# Side-chain swaps in a minibinder against tRNA-specific adenosine deaminase

A phenylalanine on a helix near the end of bacterial tRNA-specific adenosine deaminase marks this binding site. A proline-bearing loop lies to one side of it, and a tail rich in arginine follows the helix. The binder, a helical protein of 79 residues, faces this surface with its third and fourth helices.

Target sequence: MDDHDWMQRALALAEQAAAVGEVPVGAVLVRDDRVLGEGFNQPIRACDPSAHAEIVALRQAARAQANYRLPGSTLYVTLEPCTMCFGALVHARVSRLVYAASEPRAGVCESQLQLPQVDFYNHRMVVEGGLLAAQSATLLKTFFAGRRVKR

Starting binder sequence: MTREEAYALVDRLVEVIEDTLDREEIERILDELREIDDEMAVMYLWYQAYDLVKDRPPEAADEAIERAIAVAEEIDARQ

Predicted starting complex, target first:
Amino acid sequence: MDDHDWMQRALALAEQAAAVGEVPVGAVLVRDDRVLGEGFNQPIRACDPSAHAEIVALRQAARAQANYRLPGSTLYVTLEPCTMCFGALVHARVSRLVYAASEPRAGVCESQLQLPQVDFYNHRMVVEGGLLAAQSATLLKTFFAGRRVKR
Amino acid sequence: MTREEAYALVDRLVEVIEDTLDREEIERILDELREIDDEMAVMYLWYQAYDLVKDRPPEAADEAIERAIAVAEEIDARQ
């Protein structure tokens, strides 16, 4: 499967988040053409402020591998990561990060900060954005519009 | 307008909605925001409007927030 196929899988997970009232972000962690872990955004459902799609996927993979380090892996995520998730990916030694839509408020790969380019991390990922960005952005906007002020 | 200017206008809109709910200032800002032609700026408007809804605003803010969303929808429709 190529990058496009994996991001489509992450988008399907994002749709699952939307279906349960969560901001629609999905993530798939892949190595050697196999899913190591996957997840969708669920901080409300899990009562866990850290339960972003990336973290859920990393936890699943790390448990299955019995190792928190996941070298050689690629994470596909539908939205530009925040500081928390980027840091977790570094700790997990993920080799490549591919994201779809930019996150102008809290994204730290290109939007608010450029963490992939800082020198102090002891691990460096290859980072790409924009893959299926329009589809991800549309899903987010549809979700936001559906969550208008309703009392 | 530039991306940075649009971000500042959106930040100002959020501030007015959260503080004074000054109708004239809100309408003036919304009129300026209709001129956004940058994809990232309209996405910023969407995120900030959603944050206002998520924070459970007082009912007095409802119309202003819905107007902000409508402006974001208007911008998207002409893209």
């Amino acid at each position: 499967m190529d990058d496009h196929d994996w991001m489509q899988r992450a988008l399907a997970l994002a749709e699952q988040a939307a279906a349960v009232g969560e901001v629609p972000v999905g993530a798939v962690l892949v190595r050697d053409d196999r899913v190591l872990g996957e997840g969708f955004n669920q901080p409300i459902r899990a009562c866990d402020p850290s339960a972003h799609a990336e973290i859920v996927a990393l936890r699943q993979a790390a448990r299955a591998q019995a190792n928190y380090r996941l070298p050689g892996s690629t994470l596909y995520v539908t939205l530009e990561p925040c500081t928390m998730c980027f840091g977790a990916l570094v700790h997990a030694r993920v080799s490549r990060l591919v994201y779809a839509a930019s996150e102008p408020r809290a994204g730290v790969c290109e939007s608010q900060l450029q963490l992939p380019q800082v020198d102090f991390y002891n691990h460096r990922m290859v980072v790409e954005g924009g893959l299926l960005a329009a589809q991800s952005a549309t899903l987010l906007k549809t979700f936001f519009a559906g969550r208008r002020v309703k009392r | 307008m530039t991306r940075e200017e649009a971000y500042a206008l959106v930040d100002r809109l959020v501030e007015v909605i959260e503080d004074t709910l000054d109708r004239e200032e809100i309408e003036r800002i919304l009129d300026e925001l209709r001129e956004i032609d940058d994809e990232m700026a309209v996405m910023y408007l969407w995120y900030q409007a959603y944050d206002l809804v998520k924070d459970r605003p007082p009912e007095a803010a409802d119309e202003a927030i819905e107007r902000a969303i409508a402006v974001a929808e208007e911008i998207d429709a002409r893209q």

All structures and binding effects described here are computed, and none is measured. Each trial makes one swap in the working design, the best binder up to that point, and is judged against it.

## D76A

Can the D76A variant out-bind the working design? No, it is predicted to fall far short. On binder helix 4, D76 rests against target K141 and forms a salt bridge with it. Alanine has neither the charge nor the reach for that pairing, which may explain the loss, although the variant yields no reliable model of the complex.

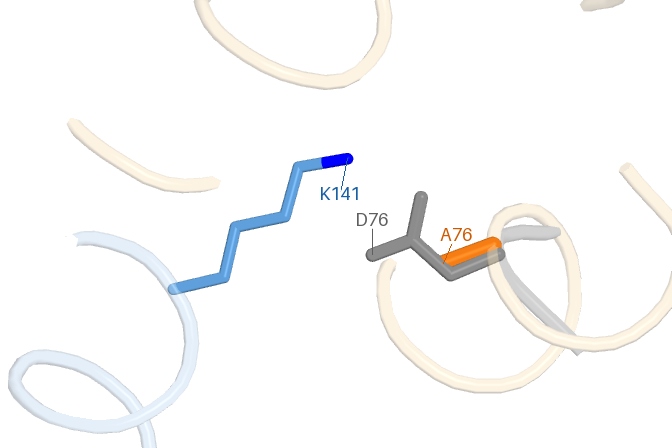
D76A overlaid on the earlier design's pose beside target K141, with the old side chain gray, the new one orange and the target blue. Each close-up shows one of several predicted models, with close polar atoms joined by dashes; the description keeps to bonds found in a majority of the models.

## P57Q

What is the predicted effect of P57Q on binding? Negative, and strongly so. P57 sits in a binder loop, where its backbone hydrogen-bonds to target R151. The glutamine variant cannot be placed on the target with confidence. Proline restricts backbone motion, so it may hold this loop in a useful shape.

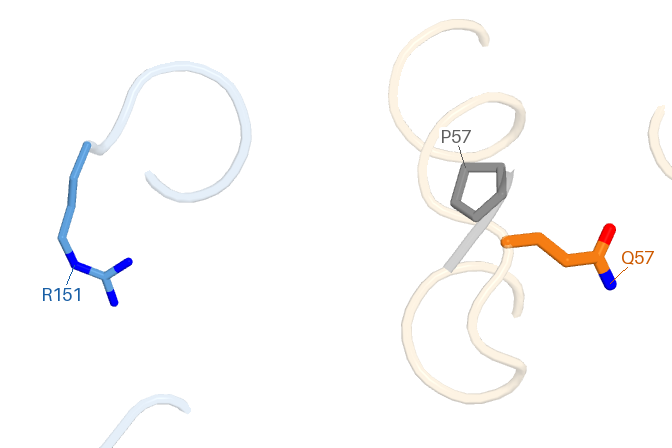
P57Q beside target R151.

## Y44I

Suppose Y44I is swapped in. Would that be an upgrade for binding? No, it is a large predicted downgrade. Y44, on binder helix 3, lies against target P104 and R105. Where isoleucine would sit is uncertain, but its shorter, branched side chain probably cannot cover this loop as a broad ring does.

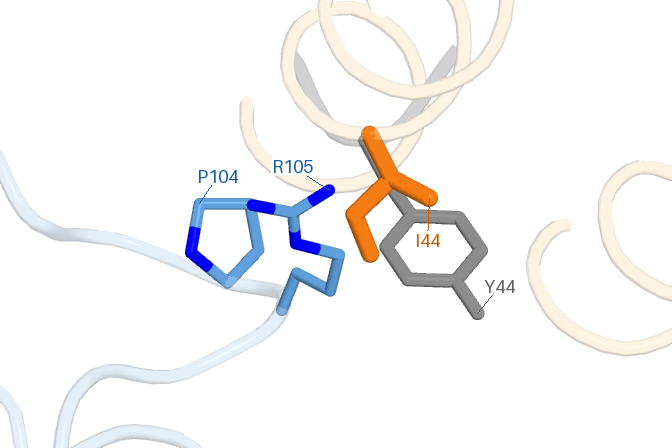
Y44I overlaid on the earlier design's pose, with target P104 and R105.

## Y7P

Does Y7P improve binding, or is it a liability? It is computed to be a severe liability. Y7, on binder helix 1, only grazes target P104, and the variant has no dependable bound arrangement. So slight a contact hardly explains the loss. More likely, proline disturbs the helix because it lacks a backbone hydrogen-bond donor.

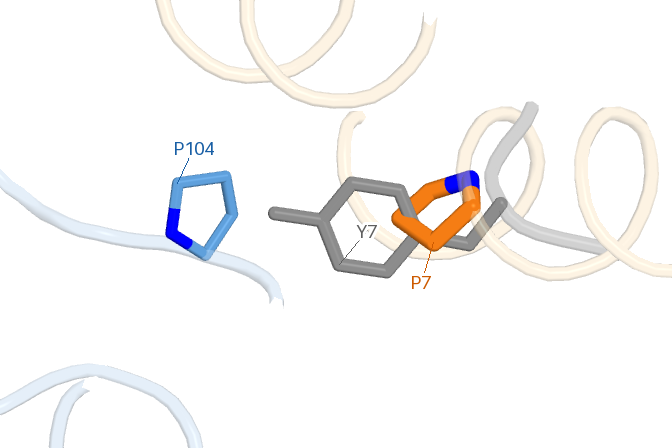
Y7P near target P104.

## E73N

Is it true that E73N would leave binding unaffected? No, predicted binding drops sharply. E73, on binder helix 4, forms a salt bridge with target R148. Asparagine is shorter and neutral, so losing that charge pair is a plausible cause, though the variant's own contacts are unresolved.

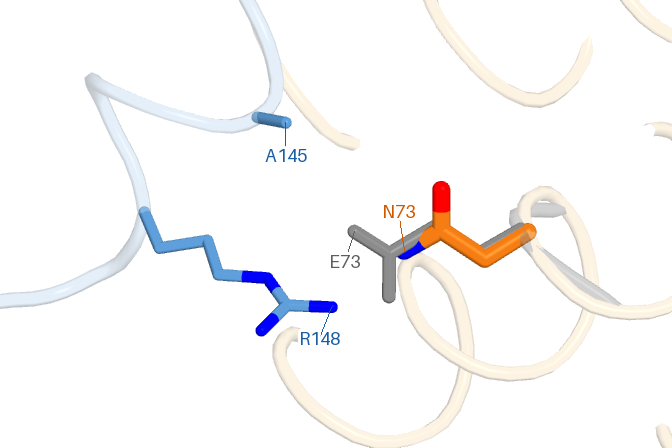
E73N overlaid on the earlier design's pose, with target A145 and R148.

## Y7W

Can the Y7W variant out-bind the working design? No, it falls short in the prediction, though by less than Y7P. The binder's tyrosine merely brushes target P104, and with tryptophan no trustworthy pose emerges. The contacts leave this unexplained, but the larger ring may fit poorly around helix 1.

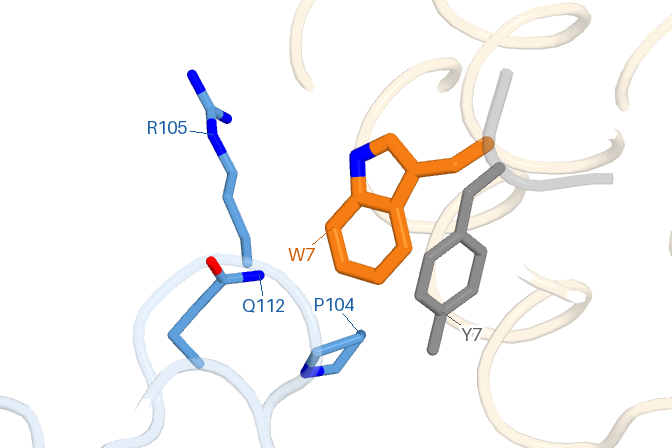
Y7W with target P104, R105 and Q112.

## M43E

What does M43E do to predicted binding? Weakens it, by a wide margin. M43, on binder helix 3, nestles among target P104, A137 and K141. The variant has no convincing placement. Even with a lysine nearby, glutamate probably pays heavily for shedding water in this largely nonpolar recess.

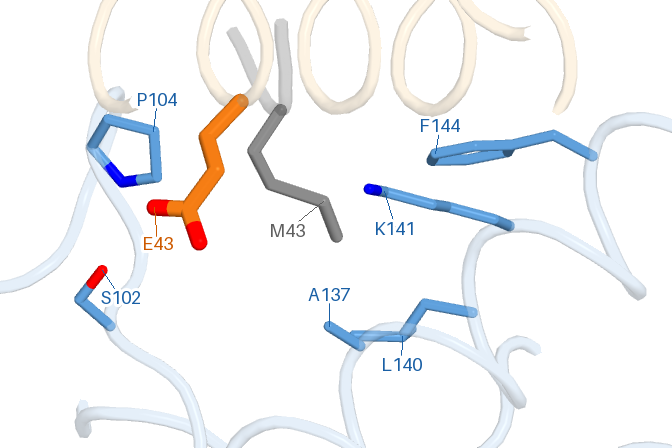
M43E among target S102, P104, A137, L140, K141 and F144.

## Y47F

Suppose the binder takes Y47F. Would that be an upgrade? Yes, a predicted upgrade for binding. On helix 3, Y47 hydrogen-bonds to target E103 and presses against E103, P104 and F144. Phenylalanine gives up the hydrogen bond, keeps all three packing partners and adds target L79. Elsewhere, binder E66 comes into contact with target R148.

The pocket seems to suit a plain hydrophobic ring, perhaps because the hydroxyl's bond does not repay the cost of removing it from water. Y47F joins the working design.

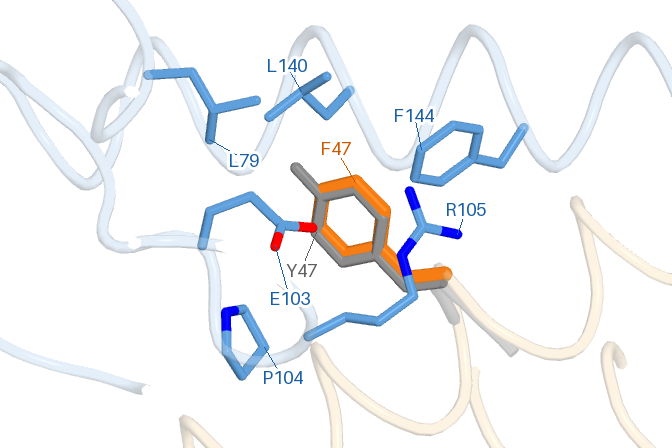
Y47F among target L79, E103, P104, R105, L140 and F144.

## D76N

Does D76N help binding, or is it a liability? It is a major predicted liability, leaving no credible model of the complex. Asparagine is about the size of binder D76 but cannot form its salt bridge with target K141. Since alanine also fares badly, the negative charge looks like the important feature.

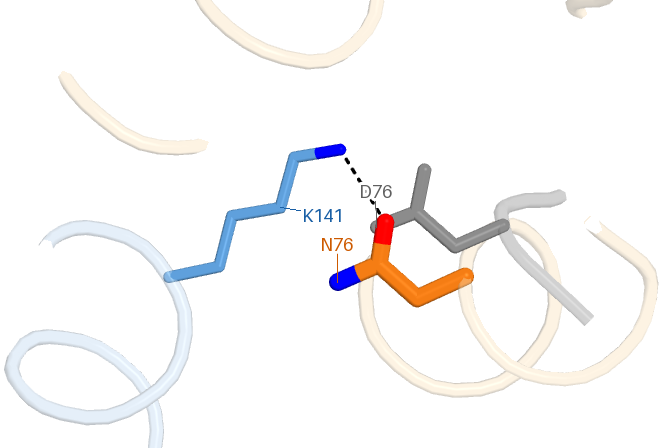
D76N beside target K141.

## W46F

Is it true that W46F would leave binding unaffected? Yes, predicted binding is essentially unchanged. W46, on binder helix 3, touches target K141, F144 and A145. The smaller ring keeps K141 and F144, while binder I69 and E73 pick up contact with A145, which may compensate. The working design retains W46.

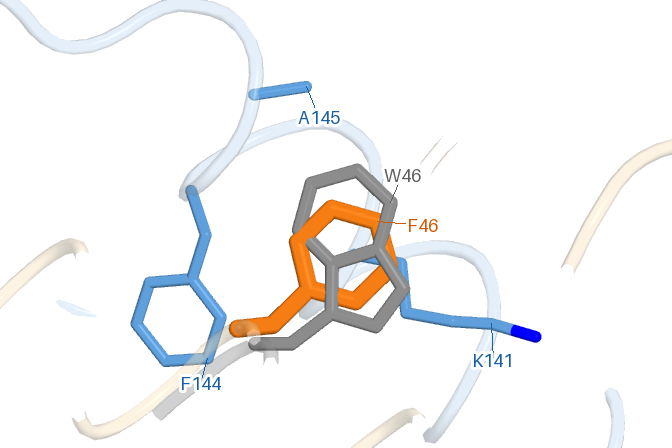
W46F with target K141, F144 and A145.

## E66N

Can the E66N variant out-bind the working design? Yes, it is predicted to. E66, on binder helix 4, lies against target R148 and at this stage forms a salt bridge with it. Asparagine loses the bridge but still touches R148, and it also meets target V149 and hydrogen-bonds to its backbone.

A bond to the main chain may secure the target's tail better than another charge pair with an arginine that binder E73 already engages. E66N is carried forward alongside Y47F.

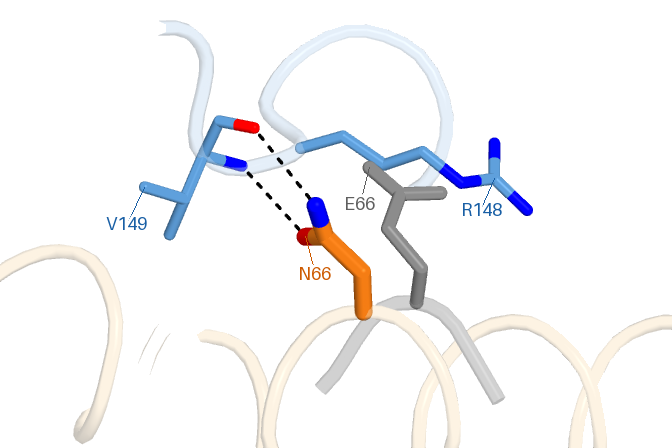
E66N with target R148 and V149.

## Y44V

What is the expected effect of Y44V on binding? Negative, and the drop is large. Binder Y44 spans target P104 and R105, whereas valine reaches only P104. Like isoleucine, valine offers less surface than tyrosine and branches close to the backbone, which helices tend to disfavor. Either feature could contribute to both results.

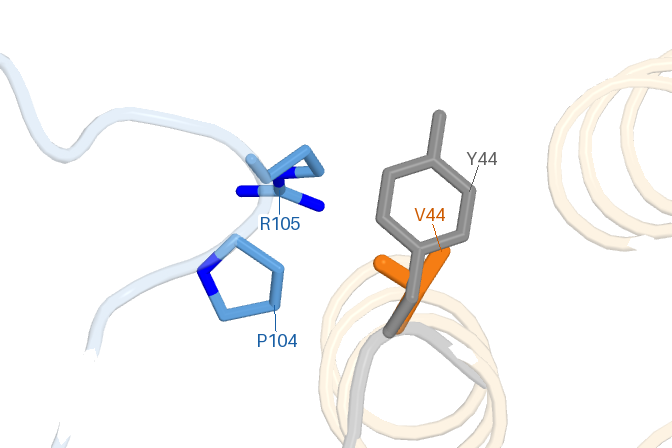
Y44V with target P104 and R105.

## E59Q

Suppose E59Q is swapped in. Would binding get an upgrade? No, the prediction is more of a wash. E59, on binder helix 4, leans on target R151, while glutamine makes no lasting contact with the target. That contact apparently contributes little. The working design keeps E59.

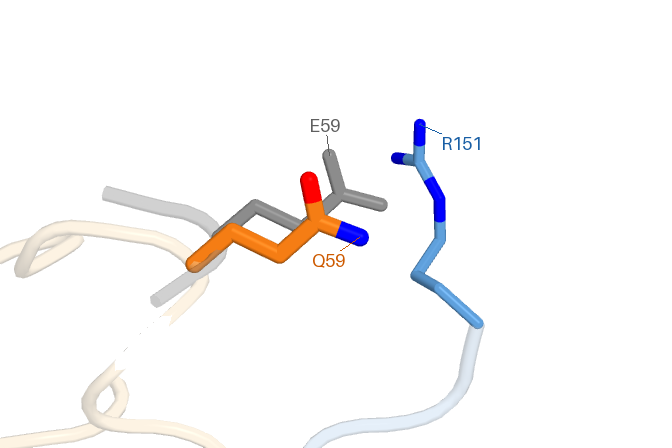
E59Q near target R151.

## V16A

Does V16A improve binding, or is it a liability? Neither, as the computed effect is neutral. At this position on binder helix 1, neither valine nor alanine has a consistent target partner, and the fold presumably tolerates the smaller residue. V16 stays.

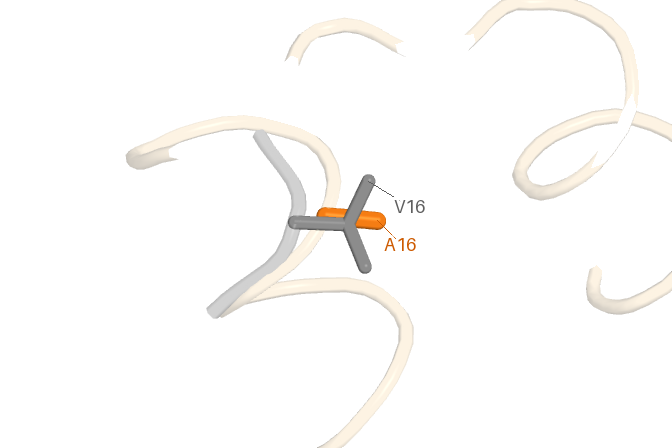
V16A, with no target residue close enough to be drawn.

## A70D

Is it true that A70D would leave binding unaffected? No, binding is predicted to rise. A70, on binder helix 4, scarcely reaches target R148, but aspartate forms a salt bridge with it. Binder E73 lies about one helical turn away, and the broad charged end of an arginine can engage two carboxylates, a likely source of the gain. A70D enters the working design.

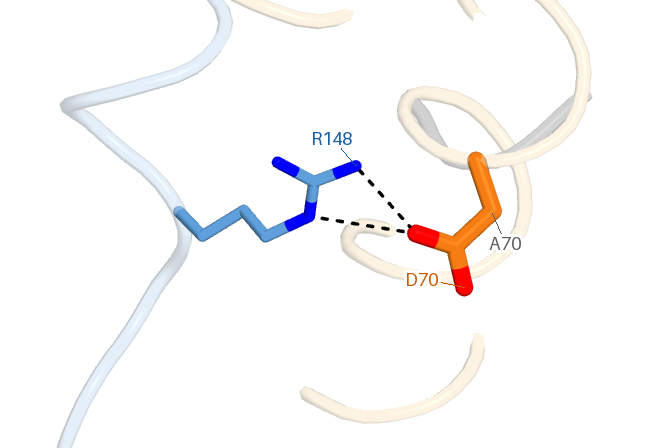
A70D beside target R148.

## E59R

Can the E59R variant out-bind the working design? No, its modelled binding falls short. Arginine loses the contact that binder E59 makes with target R151 and finds no stable replacement. Glutamine loses the same contact without penalty, so the likelier problem is repulsion between the new positive charge and R151.

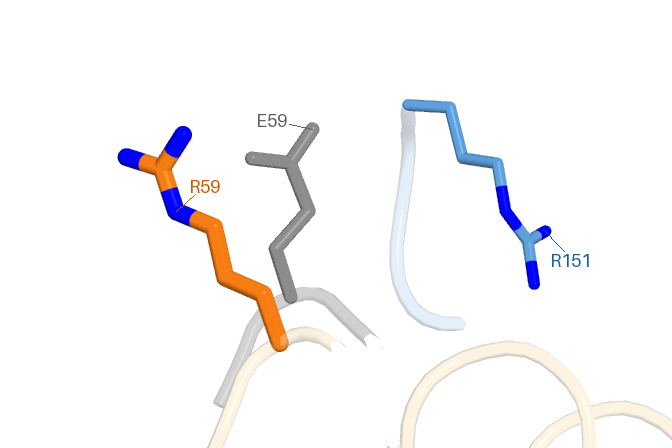
E59R near target R151.

## N66Y

What is the predicted effect of N66Y on binding? Negative, heavily so. Tyrosine still touches target R148 and V149 but lacks the hydrogen bond from binder N66 to the V149 backbone. Binder V53 and D62 also lose contact with V149, while binder M43 gains one with target L140. The bulky ring may push the tail away from its other partners. The working design keeps N66.

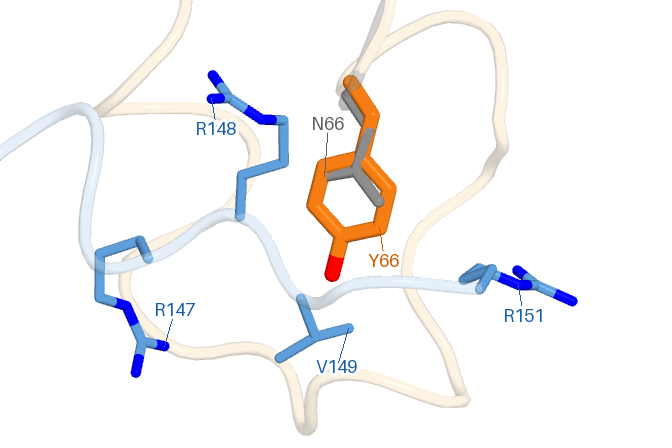
N66Y with target R147, R148, V149 and R151.

## Y47F/E66N/A70D

The best design of the series carries Y47F/E66N/A70D. It is predicted to bind far better than the starting design, and its interface is modelled with confidence.

Final binder sequence: MTREEAYALVDRLVEVIEDTLDREEIERILDELREIDDEMAVMYLWFQAYDLVKDRPPEAADEAINRAIDVAEEIDARQ

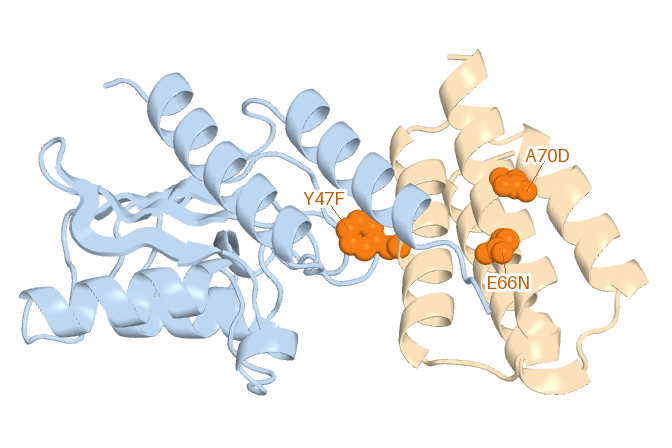
The whole final complex, with the target pale blue, the binder pale orange and the Y47F/E66N/A70D side chains as orange spheres.

## What this target wants from a binder

The predictions favor a hydrophobic, largely aromatic face on binder helix 3, laid over target P104 and F144. That means a nonpolar M43, a broad ring at 44 that also reaches target R105, either tryptophan or phenylalanine at 46, and phenylalanine in preference to tyrosine at 47. Binder M40 and Y50 extend this face, and binder D51 pairs with target R105, though no trial tests those three.

On binder helix 4, they favor acidic side chains that meet the target's basic ones: D76 for target K141, and D70 with E73 for target R148. Binder D62 makes a similar, untested pair with target R151. At binder position 66, a small amide that bonds to the backbone of target V149 does better than glutamate or tyrosine.

The same predictions argue against neutralizing binder position 73 or 76, burying an acid at 43, using valine or isoleucine at 44, crowding 66 with a ring, or placing a positive charge at 59. They also favor keeping binder Y7 and P57, which appear to matter more than their slight contact with the target would suggest.